Designing a minibinder against S-adenosylmethionine decarboxylase proenzyme

The surface this binder covers is made of helical segments and neighboring loops, with a hydrophobic middle, charged residues on one side and a proline-rich stretch on the other. It belongs to S-adenosylmethionine decarboxylase proenzyme from unclassified Gemmatimonadota, and the sequence used may be a single domain of that protein. Every structure here, and every gain, loss or lack of change, is a computed estimate rather than a measurement.

Target sequence: MPSVSLEQLSADLDGIPADRLNDVQGLTGLLLAAANAAGLNPASPPAVKVGPRGVGAVLLCHGGHVLLHAVPDAGVCFVDVAGVGGVHAQRGLDVVTRRLGARQIRIDNRRRGPHTQPTTTSEGA

Starting binder, 65 residues: GMTLHLGDEKIELTDDEEKEFKAFAKELRKNYNKYPDDDDDQEGFQKQLKLMFKWKLQEKAKQQQ

The binder meets the target with two helices and the loop between them. Each variant is made from, and compared with, the best design so far, which I call the template.

The first variant, Y35Q in the binder's loop, is predicted to be very damaging. The tyrosine lies against target R20 and R99 and hydrogen bonds to target D23, whereas with glutamine the binder has no reliable placement. Glutamine can still form hydrogen bonds, so what is missing is probably the ring's reach and its broad face against the arginines.

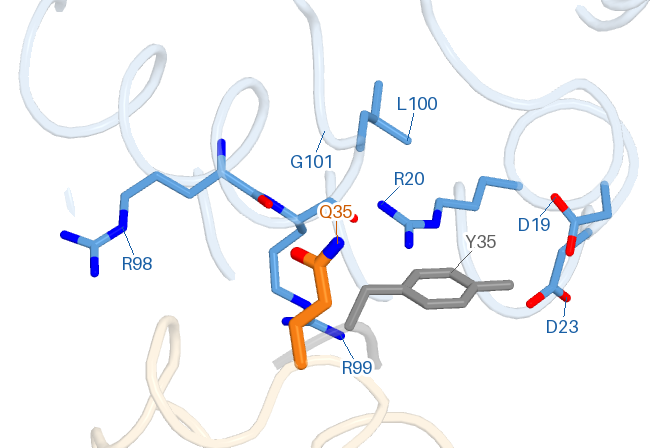
Binder replacement Y35Q near target R20, D23 and R99, with the old side chain in gray, the new one in orange and target residues in blue. The close-ups each come from a single predicted structure, whose polar contacts are dashed; the text counts only contacts that most of the models share.

Combining K34Y with Y35V is expected to give a much weaker binder. In the template, K34 forms a salt bridge with target D23, the same residue that binder Y35 reaches. The variant gives up that charge and puts a short side chain at 35, and no convincing complex emerges. Either replacement could be responsible.

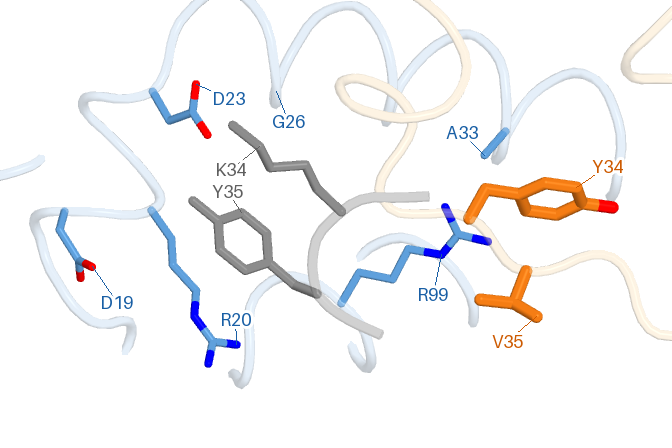
K34Y and Y35V laid onto the template's pose, near target R20, D23, G26 and R99.

K34D alone is also predicted to be severely damaging. It puts a negative charge where the lysine pairs with target D23, and the binding mode becomes uncertain. Trading attraction for repulsion is a plausible cause.

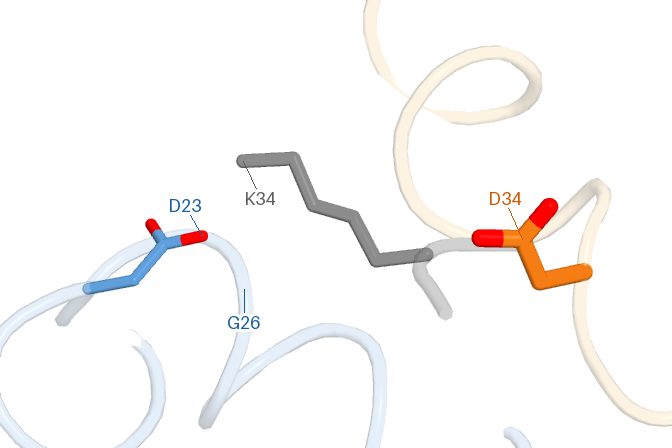
K34D superimposed on the template's pose, beside target D23 and G26.

Q48D, in the second helix, is predicted to be advantageous. The glutamine rests against target L32 and N36 and hydrogen bonds to the L32 backbone. Aspartate still touches L32 but bonds to N36 instead, and the backbone of binder G44 also gains a hydrogen bond to that asparagine. These gains may outweigh the contacts lost between binder P36, K47 and M52 and target R99, N41 and P42, respectively. This variant becomes the template.

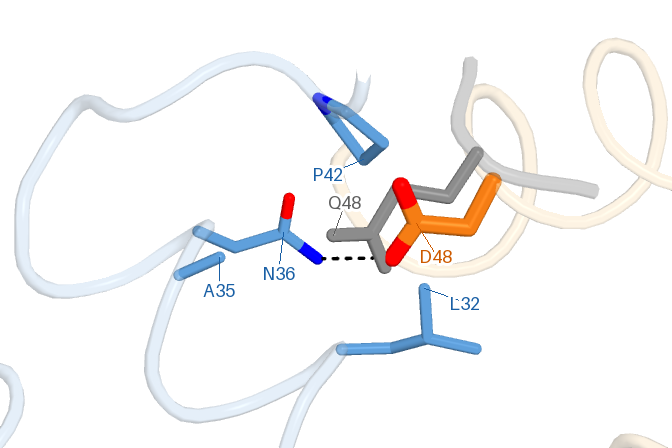
Q48D with target L32, A35, N36 and P42.

With N31R and D41E, the design is expected to be a far weaker binder. Binder N31, in the first helix, leans on target Q25, while D41 in the loop only grazes target N36. Both side chains grow longer, and the complex can no longer be modelled with confidence. Such modest contacts do not reveal which replacement is at fault.

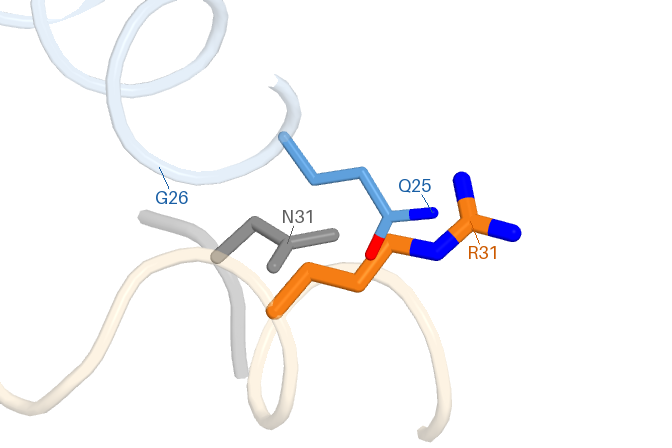
N31R beside target Q25 and G26.

Pairing N31Y with L51F is predicted to do heavy damage. Rings replace the asparagine next to target Q25 and a second-helix leucine that brushes target P42. Their bulk may be hard to accommodate, but without a dependable structure for the variant that remains a guess.

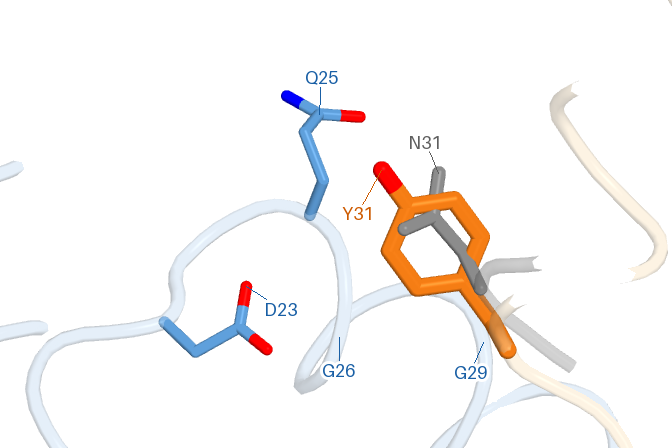
N31Y laid onto the template's pose, near target D23, Q25, G26 and G29.

M52Q, in the second helix, is expected to make a much weaker binder. In this template the methionine lies against target P45 and P46, and the glutamine variant finds no clear position on the target. A polar amide may be a poorer partner for the proline rings, at least in this background.

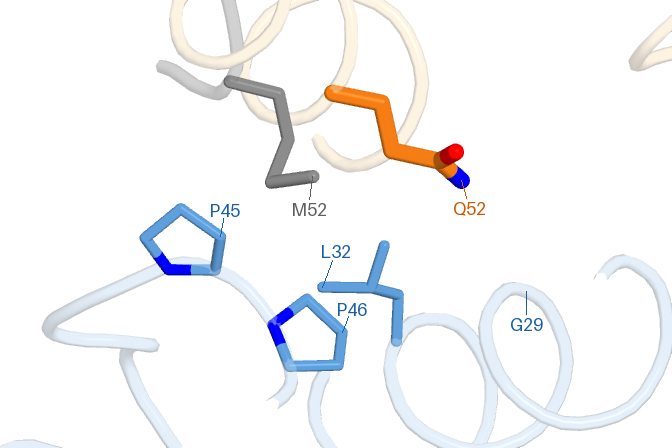
M52Q with target G29, L32, P45 and P46.

The variant carrying N31M and D39E is expected to be a stronger binder. Methionine keeps the contact with target Q25 and extends to T28. In the binder's loop, D39 offers only a backbone hydrogen bond to target R99, whereas the longer glutamate forms salt bridges with target R91 and R98 and touches V95. Binder D37 also settles against target R98. Both replacements add plausible interactions, so neither can claim the credit alone, and both join D48 in the template.

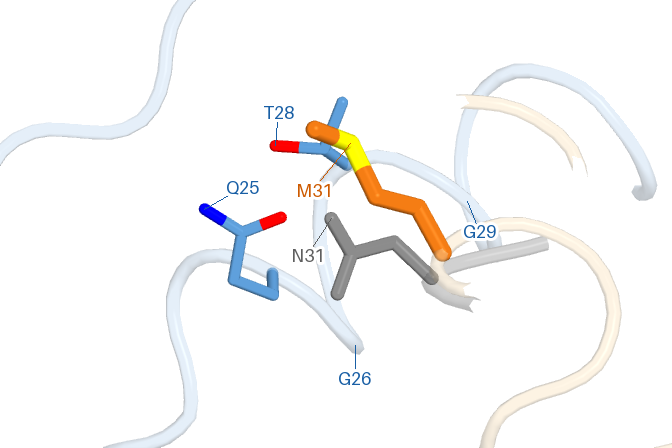
N31M near target Q25, G26, T28 and G29.

D48L together with W55N is predicted to be strongly damaging. Leucine at 48 touches target L32 and P42 but cannot make the aspartate's hydrogen bond to target N36. Further along the second helix, tryptophan covers target P42, A43, S44 and P45, and asparagine exchanges all of that for a hydrogen bond to the P42 backbone. Binder M52 also loses target P46. Uncovering the proline-rich loop probably costs something, though the two effects are not separated.

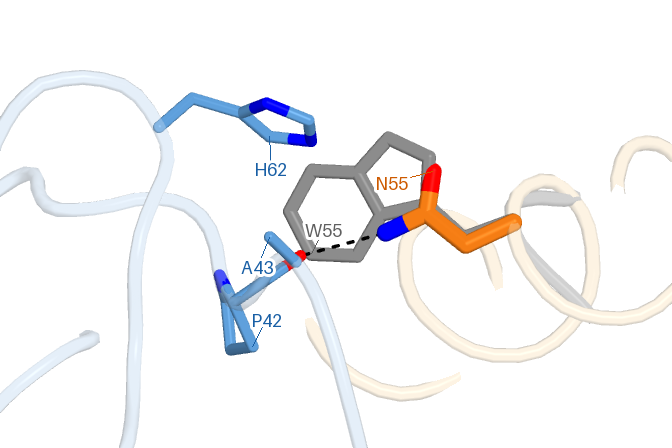
W55N near target P42, A43 and H62, with the old binder laid onto the new pose.

On its own, W55Y is expected to yield a far weaker binder. The tryptophan's coverage of target P42 through P45 gives way to an unreliable binding mode. Being aromatic is apparently not sufficient in this template, and the smaller ring or its hydroxyl could be the difficulty.

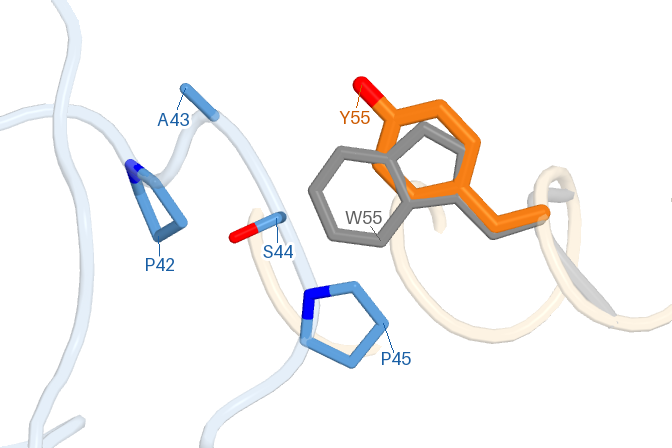
W55Y superimposed on the template's pose, with target P42, A43, S44 and P45.

Introducing M31V and F45Y is predicted to be highly damaging. Binder M31 reaches target Q25 and T28, while F45 in the second helix hardly meets target N36. The variant cannot be placed confidently. Valine is shorter than methionine and less suited to a helix, which could matter, but so could the new hydroxyl at 45.

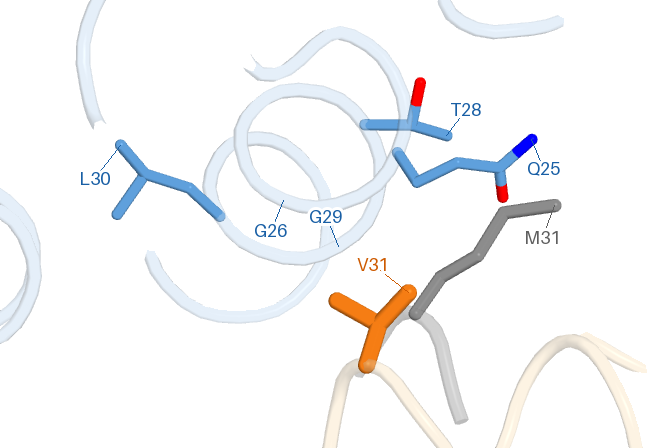
M31V laid onto the template's pose, near target Q25, G26, T28 and G29.

A much weaker binder is expected from Y32T with K34S. Binder Y32, in the first helix, sits on target L32 and A33 and has a backbone hydrogen bond with target R99. Binder K34 touches target G26 and pairs with D23. Two small polar residues probably cannot span those distances, and no trustworthy complex results.

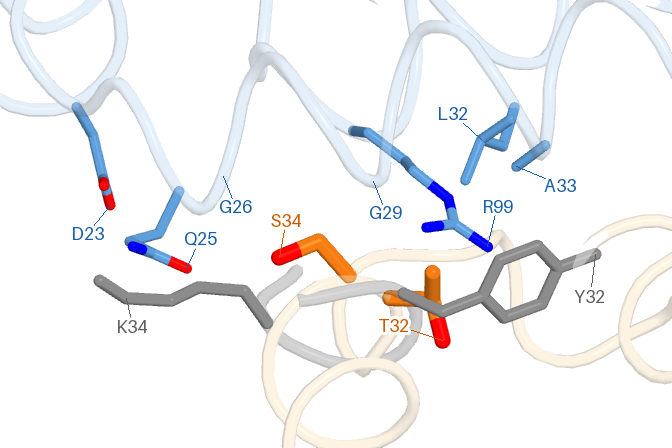
Y32T and K34S overlaid on the template's pose, with target D23, G26, L32, A33 and R99.

The loop replacement D41L is predicted to be very damaging. The aspartate makes only marginal contact with target N36, yet leucine leaves the whole binding mode in doubt. The contacts do not explain this, although aspartate might help shape the binder's loop.

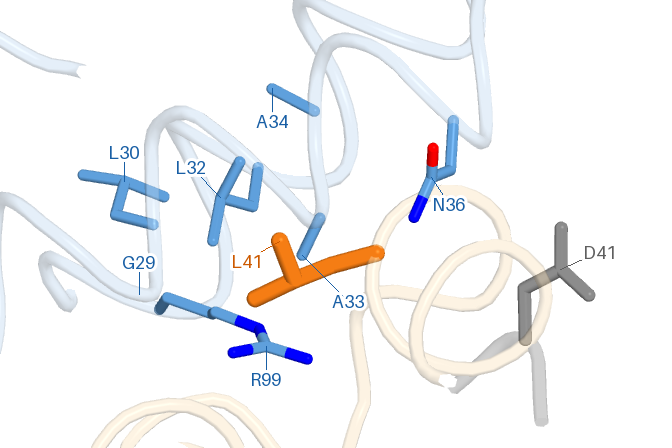
D41L laid onto the template's pose, near target L32, A33, N36 and R99.

Next door, D40Q is expected to bind far more weakly. The aspartate just skims target R99, and glutamine has no persistent contact with the target. So small a difference does not account for the loss, though removing negative charge near the target's arginines may contribute.

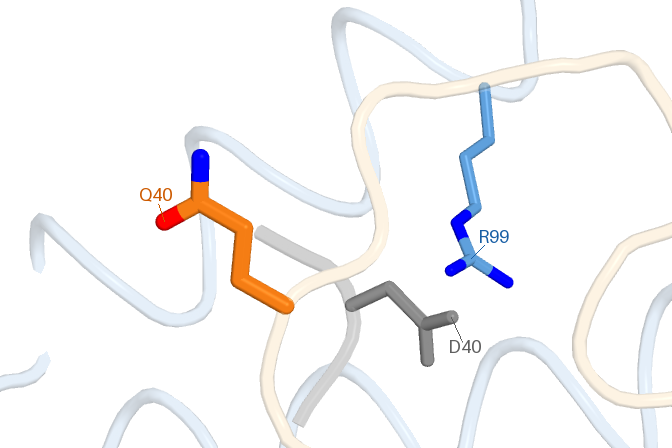
D40Q with target R99.

Making D48Q and W55F together is predicted to be advantageous. The restored glutamine gives up the hydrogen bond to target N36, regains the one to the L32 backbone and touches both L32 and P42. Phenylalanine covers target P42 through P45 as tryptophan does. Binder L28 now meets target L32, and binder M52 shifts from target P46 to P42 and P45. A wholly nonpolar ring may suit this loop, but tyrosine is tested beside D48 and phenylalanine beside Q48, so the ring's contribution is not isolated. Both replacements enter the template.

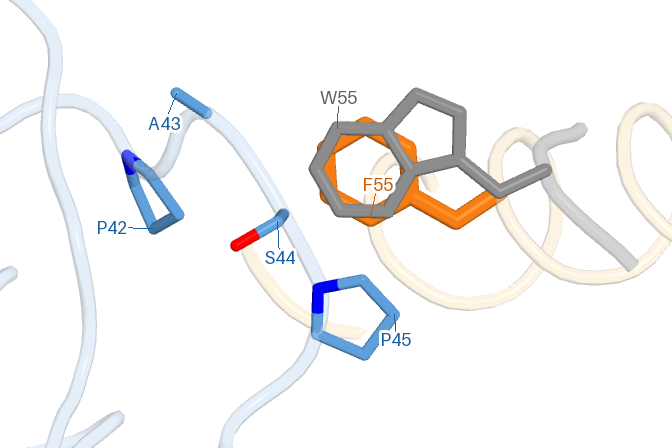
W55F with target P42, A43, S44 and P45.

P36A combined with M52Q is predicted to be tolerated, with essentially no change, and the template is kept. Binder P36 only brushes target R20, R98 and R99, and alanine brushes R99 alone. Glutamine at 52 keeps target L32 but loses P42 and P45, while binder L28 and D37 let go of target L32 and R98, respectively. New hydrogen bonds to target N36 from binder Y32, Q48 and the G44 backbone may compensate. The earlier cost of M52Q therefore seems to depend on context, whether the different template or the accompanying P36A.

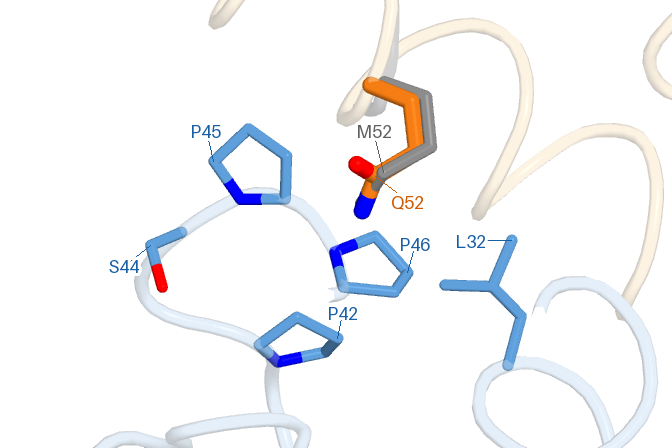
M52Q near target L32, P42, S44, P45 and P46.

The best design overall carries N31M, D39E and W55F, with position 48 back at its original glutamine. It is expected to be a much stronger binder than the starting design, and its interface is modelled with confidence.

Final sequence: GMTLHLGDEKIELTDDEEKEFKAFAKELRKMYNKYPDDEDDQEGFQKQLKLMFKFKLQEKAKQQQ

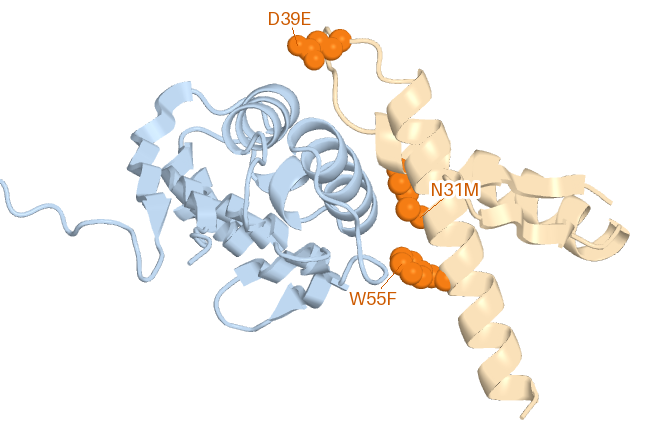
The whole final complex, with the target in pale blue, the binder in pale orange and the side chains that differ from the start as orange spheres.

On the target's charged side, the predictions favor a binder loop with lysine at 34 for target D23, tyrosine at 35 against target R20 and R99, and acidic residues at 37 and 39 facing the patch around target R98. For the hydrophobic middle, they favor binder L28 and Y32 on target L32, with methionine at 31 reaching target Q25 and T28. Binder position 48 does well with a hydrogen-bonding side chain, aspartate or glutamine depending on the background. Over the target's proline-rich loop, the preferred surface is nonpolar, made of binder L51, M52 and F55, the last in combination with Q48.

The predictions argue against reversing the charge at binder position 34, removing the ring at 35, or putting tyrosine at 55 alongside D48. Variants with small polar residues at 32 or 55, or with arginine, tyrosine or valine at 31, also fare badly, though each carries a second replacement. They also favor keeping the binder's aspartates at 40 and 41, where light contact with the target does not mean that a replacement is harmless.